Biochemist: The target is levodione reductase from Streptomyces: MVDAVVAAAVDAFGGIDVLVNNAGVMDSMSAPLDVTDAEWERVLRINLTAPFLLTRAVLPHLFAAGGGAVVNTASEAALRGSAAGTAYTVSKHGVLGLTRSLSVMYRDQGVRANAIVPGGTITGISTGLEIDREAHGPAVVGRYMVNMGRVSEAEEQAAVIVFLASDAASSINGVVLPVDNGWSAV

The starting nanobody, numbered sequentially along its chain, is: QLQLVESGGGLVQPGGSLRLSCEASGFIFILYTMYWYRQAPGKQRELVAFIRIMGKTGYADSVKGRFTISRDNAKNTVYLQMNSLRPEDTAIYYCVTSEIRDLRLGEYWGKGTPVTVSS

Structure prediction before any mutation:
Amino acid sequence: MVDAVVAAAVDAFGGIDVLVNNAGVMDSMSAPLDVTDAEWERVLRINLTAPFLLTRAVLPHLFAAGGGAVVNTASEAALRGSAAGTAYTVSKHGVLGLTRSLSVMYRDQGVRANAIVPGGTITGISTGLEIDREAHGPAVVGRYMVNMGRVSEAEEQAAVIVFLASDAASSINGVVLPVDNGWSAV
Amino acid sequence: QLQLVESGGGLVQPGGSLRLSCEASGFIFILYTMYWYRQAPGKQRELVAFIRIMGKTGYADSVKGRFTISRDNAKNTVYLQMNSLRPEDTAIYYCVTSEIRDLRLGEYWGKGTPVTVSS
């Protein structure tokens, strides 16, 4: 299934030299005891498994192009336990592992793989998820939201993604780059 | 919510020039490769040109040297400058982008802008 989707994209577009894994879903901010099997499975599938499967399918085409760039969108939750619920946090830590593995395994094939770590970001898209602020997870995480600072526009995150994908970043490989207005510095 | 709105088409004599514009909204424009396709009457849609997020471009052999794709990321707009137009370039021109979401290819097409090249 994934290989067919990638092949169709290659046929339509004449090859692939950049992959941006930017899709993701928030969790309900649940602490471990409150994470349902359904939430765990869904969050890991969308935030971690899907980027892996897509990346694996794209890699042969990056090799055929003589190399290329992979840029993964992680999250402050990839660096901290205090930024999101358990399923989301685990999924975004996993994205850093994927990024580092890619950068090491394929740098000799001209692949650079890097991750951004967005902080608070205005996307204009509602998740539809209702957060129970009195539940344990949201209550604990809420105490640390004072550290977040200024919320970024989505275009601020996108500008960094484009830079990391460009030849201007030719010696940048395997980096985990906070784009969070200093949140991770506190 | 994703919209692509083309403009700039029209009637032009052989050898003339046109500049097509496509204004995009509803997505983060700088993260997407943008494409121009065309469809002549009775023919299949064909790729004319593309411009990737870092500005790399490509062209169909039939238009190389005559057409130039560009993008203005501040205006969320992609352009197709068409020079030395020929009757064979007569078609509806479409602005296109795509993404893979939940491991499925999504293609998004504008309504098209007609270009007629006739003597």

Structural biologist: All structures and binding outcomes here are computed predictions, not measurements.

Biochemist: Is a candidate with phenylalanine in place of the binder's Leu31 expected to keep, gain or lose binding?

Structural biologist: It is likely to lose binding. Leu31, in CDR1, rests against the target's helical Ala158 and Ile161. With phenylalanine, the binder has no reliable placement, perhaps because the ring is too bulky. The starting design remains our template, the best so far.

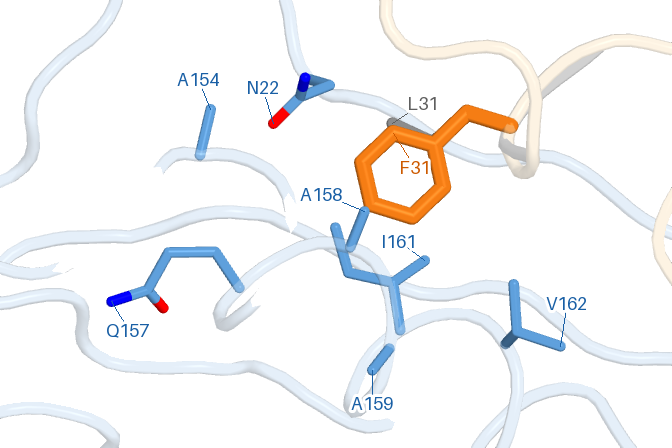
Phenylalanine (orange) in place of Leu31 (gray), overlaid on the earlier pose near target Ala158 and Ile161 (blue). In every panel, a dashed line is a polar contact in that particular model; some don't hold up in repeat predictions, and the text doesn't count them.

Biochemist: Will glutamine in place of Leu103 let the binder engage more strongly?

Structural biologist: No, less strongly, by prediction. This CDR3 leucine meets target Val2 and Ala50, both in helices. Glutamine leaves the pose uncertain, and its amide probably suits those nonpolar neighbours poorly.

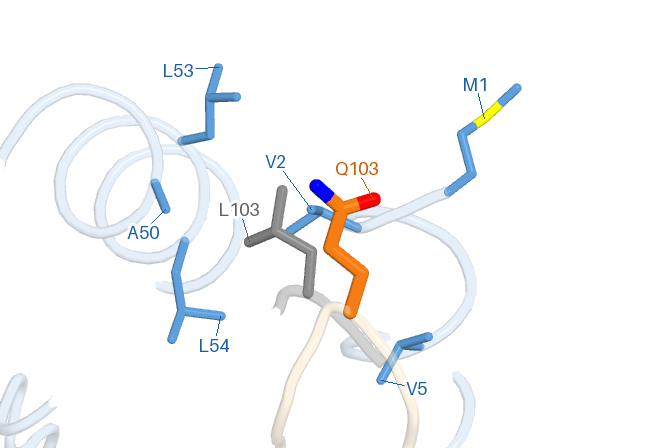
Glutamine in place of Leu103, near target Val2 and Ala50.

Biochemist: Would aspartate in place of Leu103 mature affinity?

Structural biologist: No, it erodes predicted affinity. No dependable arrangement emerges, plausibly because burying a charge against target Val2 and Ala50 strips away its water without compensation.

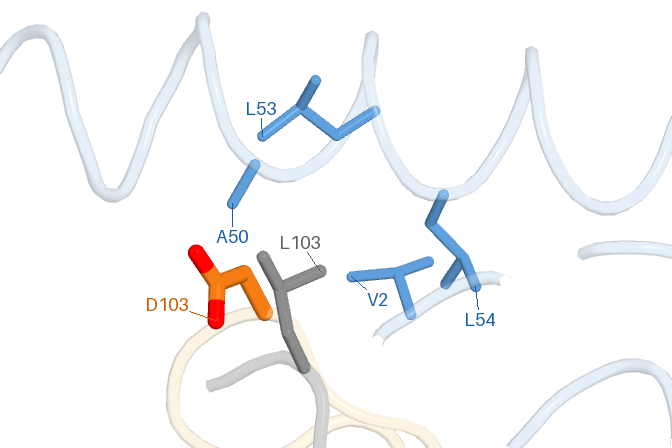
Aspartate in place of Leu103, near target Val2, Ala50 and Leu54.

Biochemist: True or false: with valine in place of Leu103, the candidate binds less tightly than the template.

Structural biologist: True, as modelled, and its position is unresolved. Valine is nonpolar but shorter, so reaching target Val2 and Ala50 may take leucine's length. Leu103 stays.

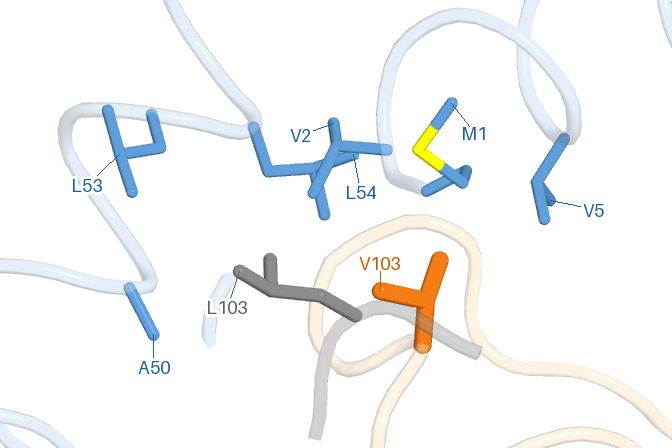
Valine in place of Leu103, near target Val2, Ala50 and Leu53.

Biochemist: Would glutamate in place of Ile30 be expected to raise or lower binding?

Structural biologist: Lower it, most likely. Ile30, in CDR1, lies against target Ala158 and Val162, while this candidate finds no convincing fit. That helix face appears to offer a carboxylate no partner.

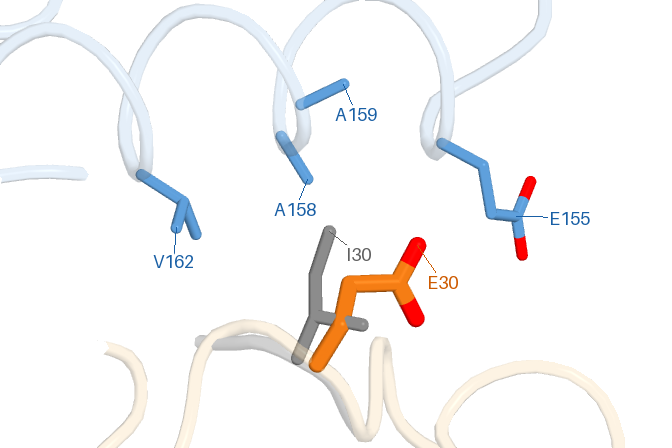
Glutamate in place of Ile30, overlaid on the earlier pose near target Ala158 and Val162.

Biochemist: Is asparagine in place of Leu31 affinity-enhancing, affinity-reducing or affinity-neutral?

Structural biologist: Affinity-reducing, in the prediction. Leucine's packing with target Ala158 and Ile161 gives way to an uncertain pose. Since phenylalanine also fares worse, both size and nonpolar character seem to matter here.

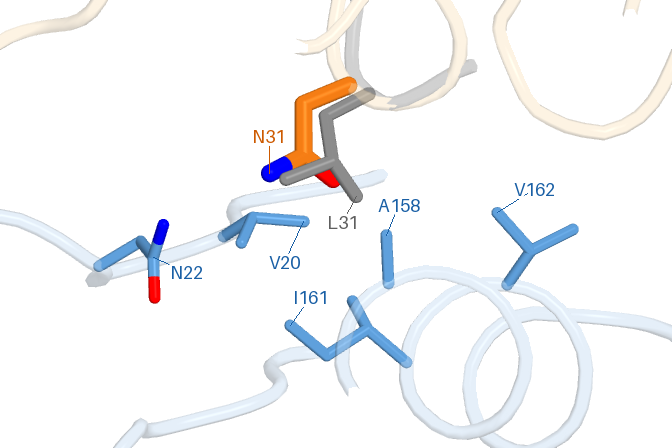
Asparagine in place of Leu31, overlaid on the earlier pose near target Ala158 and Ile161.

Biochemist: With tryptophan in place of Tyr35, should we expect binding to be kept, gained or lost?

Structural biologist: Some is likely lost. Tyr35, in CDR1, leans on target Phe13. Tryptophan is aromatic too, yet yields no settled placement, so its larger ring may fit poorly.

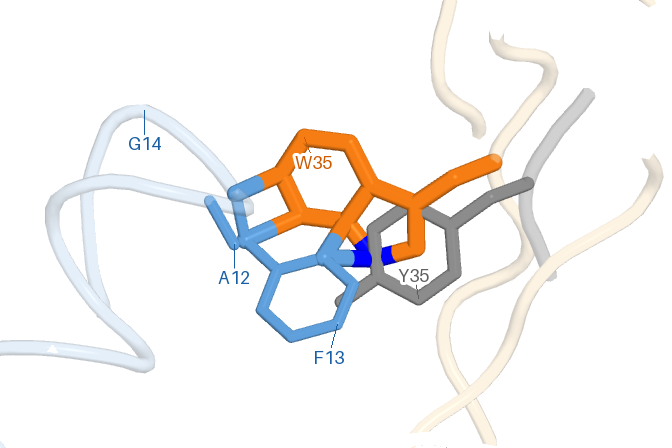
Tryptophan in place of Tyr35, near target Ala12 and Phe13.

Biochemist: Will valine in place of Ile53 strengthen engagement?

Structural biologist: No, it is predicted to weaken it. Ile53, in CDR2, only grazes target Val18, Val20, Val162 and Ala165, yet removing one carbon leaves the pose in doubt. Even light contacts may fill useful space. The template is still the starting design.

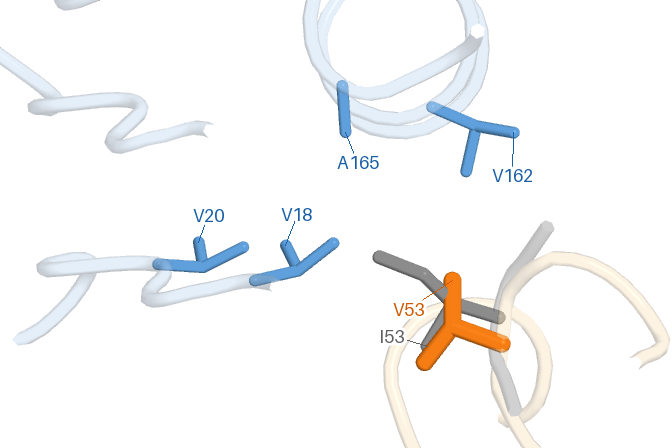
Valine in place of Ile53, near target Val18, Val20, Val162 and Ala165.

Biochemist: Would leucine in place of Met54 count as an affinity-maturing change?

Structural biologist: Yes, it matures predicted affinity, and this candidate becomes the template. Both side chains at this CDR2 position nestle against target Val18, Ala165 and Ser166, so the contacts do not explain the gain. Leucine may simply give up less flexibility on binding.

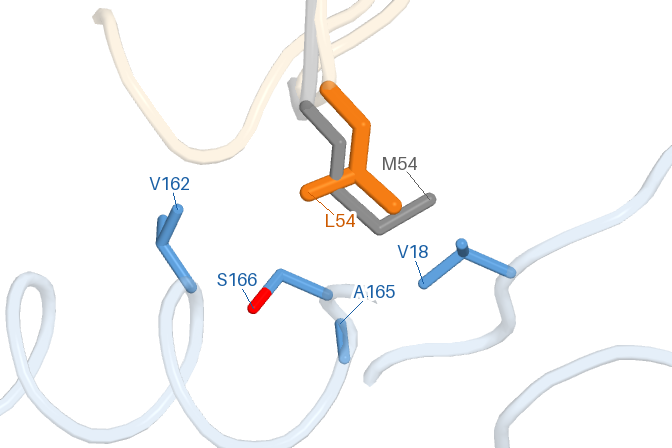
Leucine in place of Met54, near target Val18, Ala165 and Ser166.

Biochemist: True or false: tryptophan in place of Leu105 loosens binding relative to this template.

Structural biologist: True, and the predicted loss is large. Leu105, in CDR3, just brushes target Val5. With tryptophan, no trustworthy pose appears; its bulk might crowd that helix or distort the binder's loop. Leu105 stays.

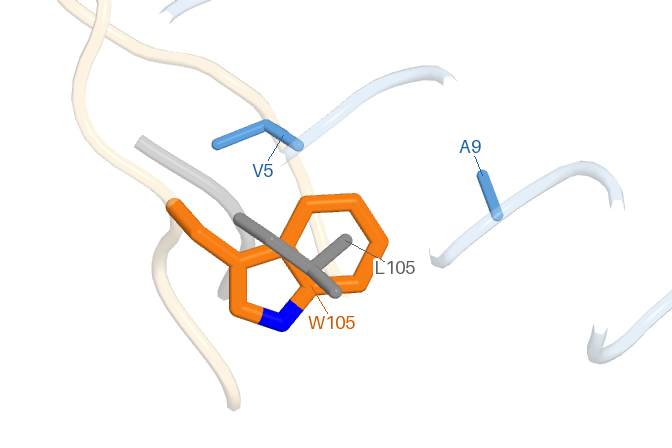
Tryptophan in place of Leu105, near target Val5 and Ala9.

Biochemist: Would glutamate in place of Arg104 raise or lower binding?

Structural biologist: Neither; computed binding is about the same, so the template stands. Either residue at this CDR3 position only skims target Val5, which suggests that its charge matters little.

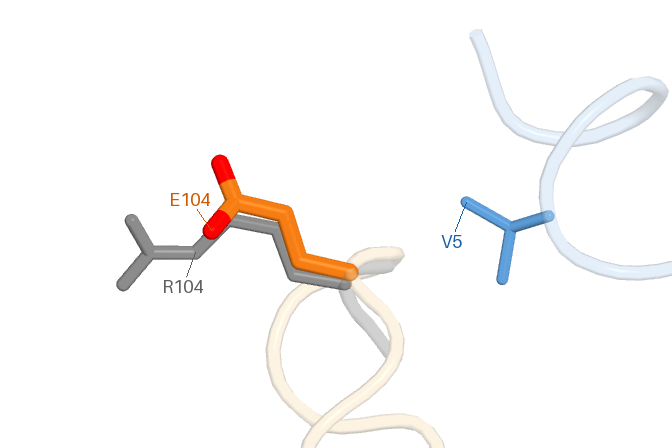
Glutamate in place of Arg104, near target Val5.

Biochemist: How would you categorise asparagine in place of Arg52: enhancing, reducing or neutral?

Structural biologist: Affinity-enhancing, as predicted, and it joins Leu54 in the template. Arg52, in CDR2, forms a salt bridge with Asp17 in a target loop, whereas asparagine hardly reaches that residue. The contacts alone do not explain the improvement, though a compact side chain may be easier to accommodate.

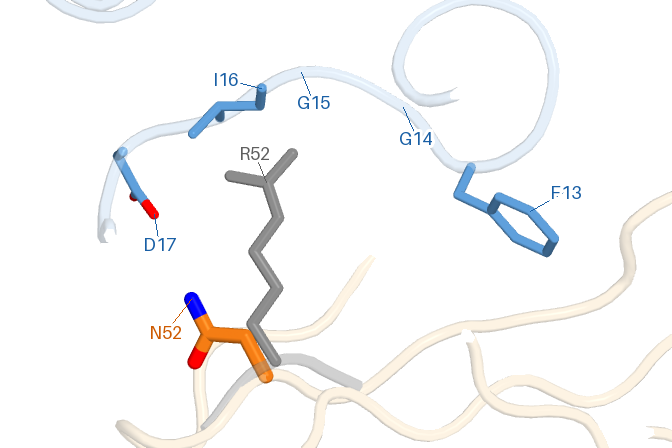
Asparagine in place of Arg52, near target Gly15 and Asp17.

Biochemist: Is the candidate with leucine in place of Gly106 expected to keep, gain or lose binding?

Structural biologist: It is likely to gain binding, and the change is carried forward. Neither residue at this CDR3 position holds a lasting contact with the target, but the binder's Asn52 now hydrogen-bonds to target Asp17. The effect is presumably indirect, perhaps through a stiffer loop once glycine is gone.

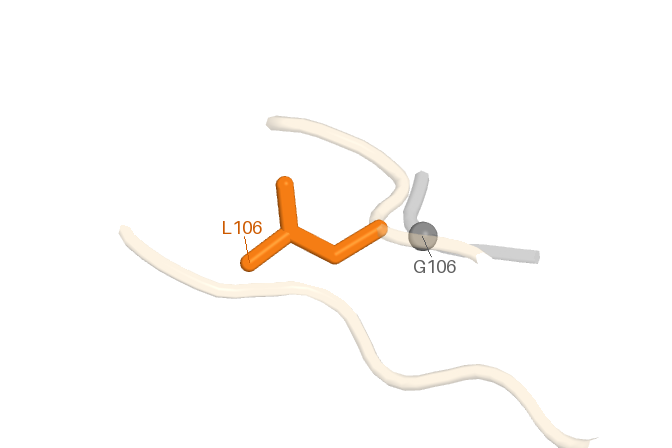
Leucine in place of Gly106, with no target residue close enough to draw.

Biochemist: On this template, will glutamate in place of Arg104 let the binder engage more strongly?

Structural biologist: No, about as strongly, by prediction. Neither side chain now touches the target consistently, which fits the indifference to charge. Arg104 is retained.

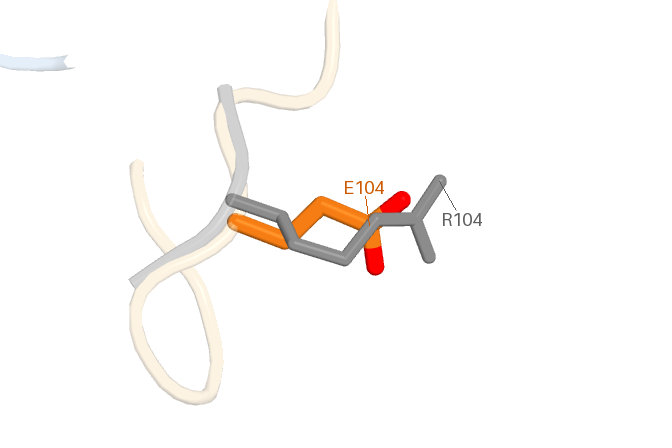
Glutamate in place of Arg104, with no target residue close enough to draw.

Biochemist: Is asparagine in place of Ile53 an affinity-maturing change?

Structural biologist: No, it sharply erodes modelled affinity. Ile53 now sits against Val18 in a target strand, while asparagine makes only glancing contact with target Val18, Val20 and Val162. The salt bridge from binder Asp102 to target Arg45 also disappears, so a polar group here may unsettle the wider interface. Ile53 stays.

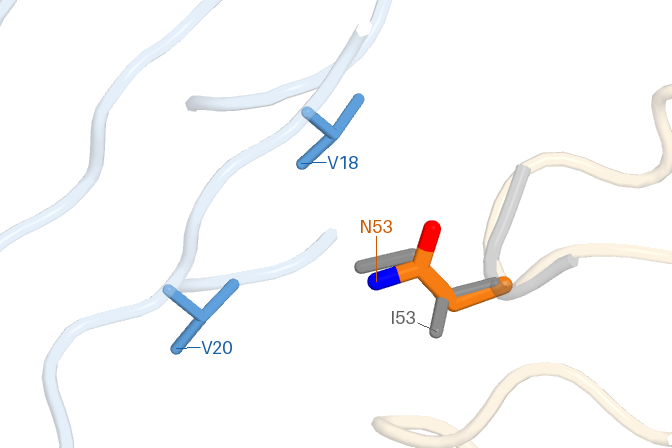
Asparagine in place of Ile53, near target Val18 and Val20.

Biochemist: True or false: with phenylalanine in place of Leu103, the candidate binds less tightly than the template.

Structural biologist: True, it is predicted to bind less tightly. Leucine now contacts target Val2, Leu53 and Leu54. Phenylalanine trades Leu54 for Ala50, and the binder's Asp102 loses its salt bridge to target Arg45. The ring may shift the loop, so leucine remains the better fit.

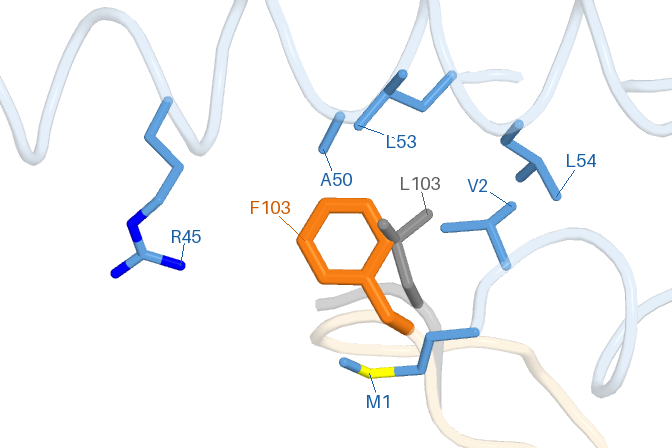
Phenylalanine in place of Leu103, near target Val2, Arg45, Ala50 and Leu53.

Biochemist: Which candidate ranks best overall?

Structural biologist: The one with leucine in place of Met54, asparagine in place of Arg52 and leucine in place of Gly106. Its predicted binding is far better than the starting design's, and its interface is modelled with confidence: QLQLVESGGGLVQPGGSLRLSCEASGFIFILYTMYWYRQAPGKQRELVAFINILGKTGYADSVKGRFTISRDNAKNTVYLQMNSLRPEDTAIYYCVTSEIRDLRLLEYWGKGTPVTVSS

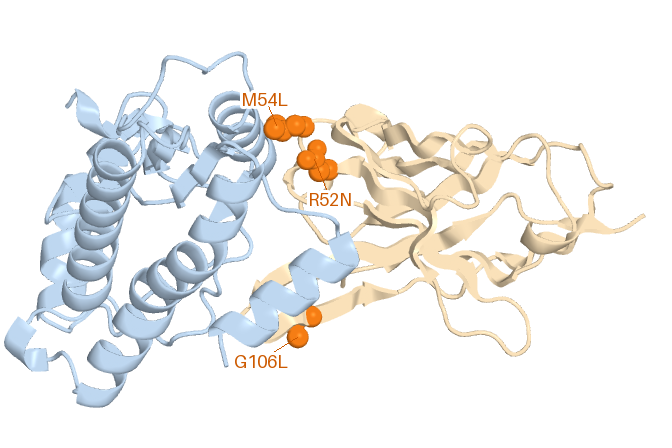
The final complex, with the target pale blue, the binder pale orange and side chains that differ from the start as orange spheres.

Biochemist: What does this target want from a binder?

Structural biologist: The predictions favor well-sized aliphatic side chains on its nonpolar patches. The binder's Ile30 and Leu31 cover the target helix bearing Ala158, Ile161 and Val162, with binder Ile28 on nearby Ala154. In CDR2, Ile53 and Leu54 share target Val18, and Leu54 extends to target Ala165 and Ser166. In CDR3, Ile100 and Leu103 share target Leu54, and Leu103 also meets target Val2 and Leu53. Against target Phe13, the binder's Tyr35 is preferred to tryptophan.

The polar links run from binder Asn52 and Lys56 to target Asp17, and from binder Asp102 to target Arg45. Away from direct contact, binder position 106 favors leucine over glycine, while 104 accepts arginine or glutamate.

The predictions argue against polar or charged residues at binder positions 30, 31, 53 and 103, shortening to valine at 53 or 103, and bulky rings at 31, 103 or 105.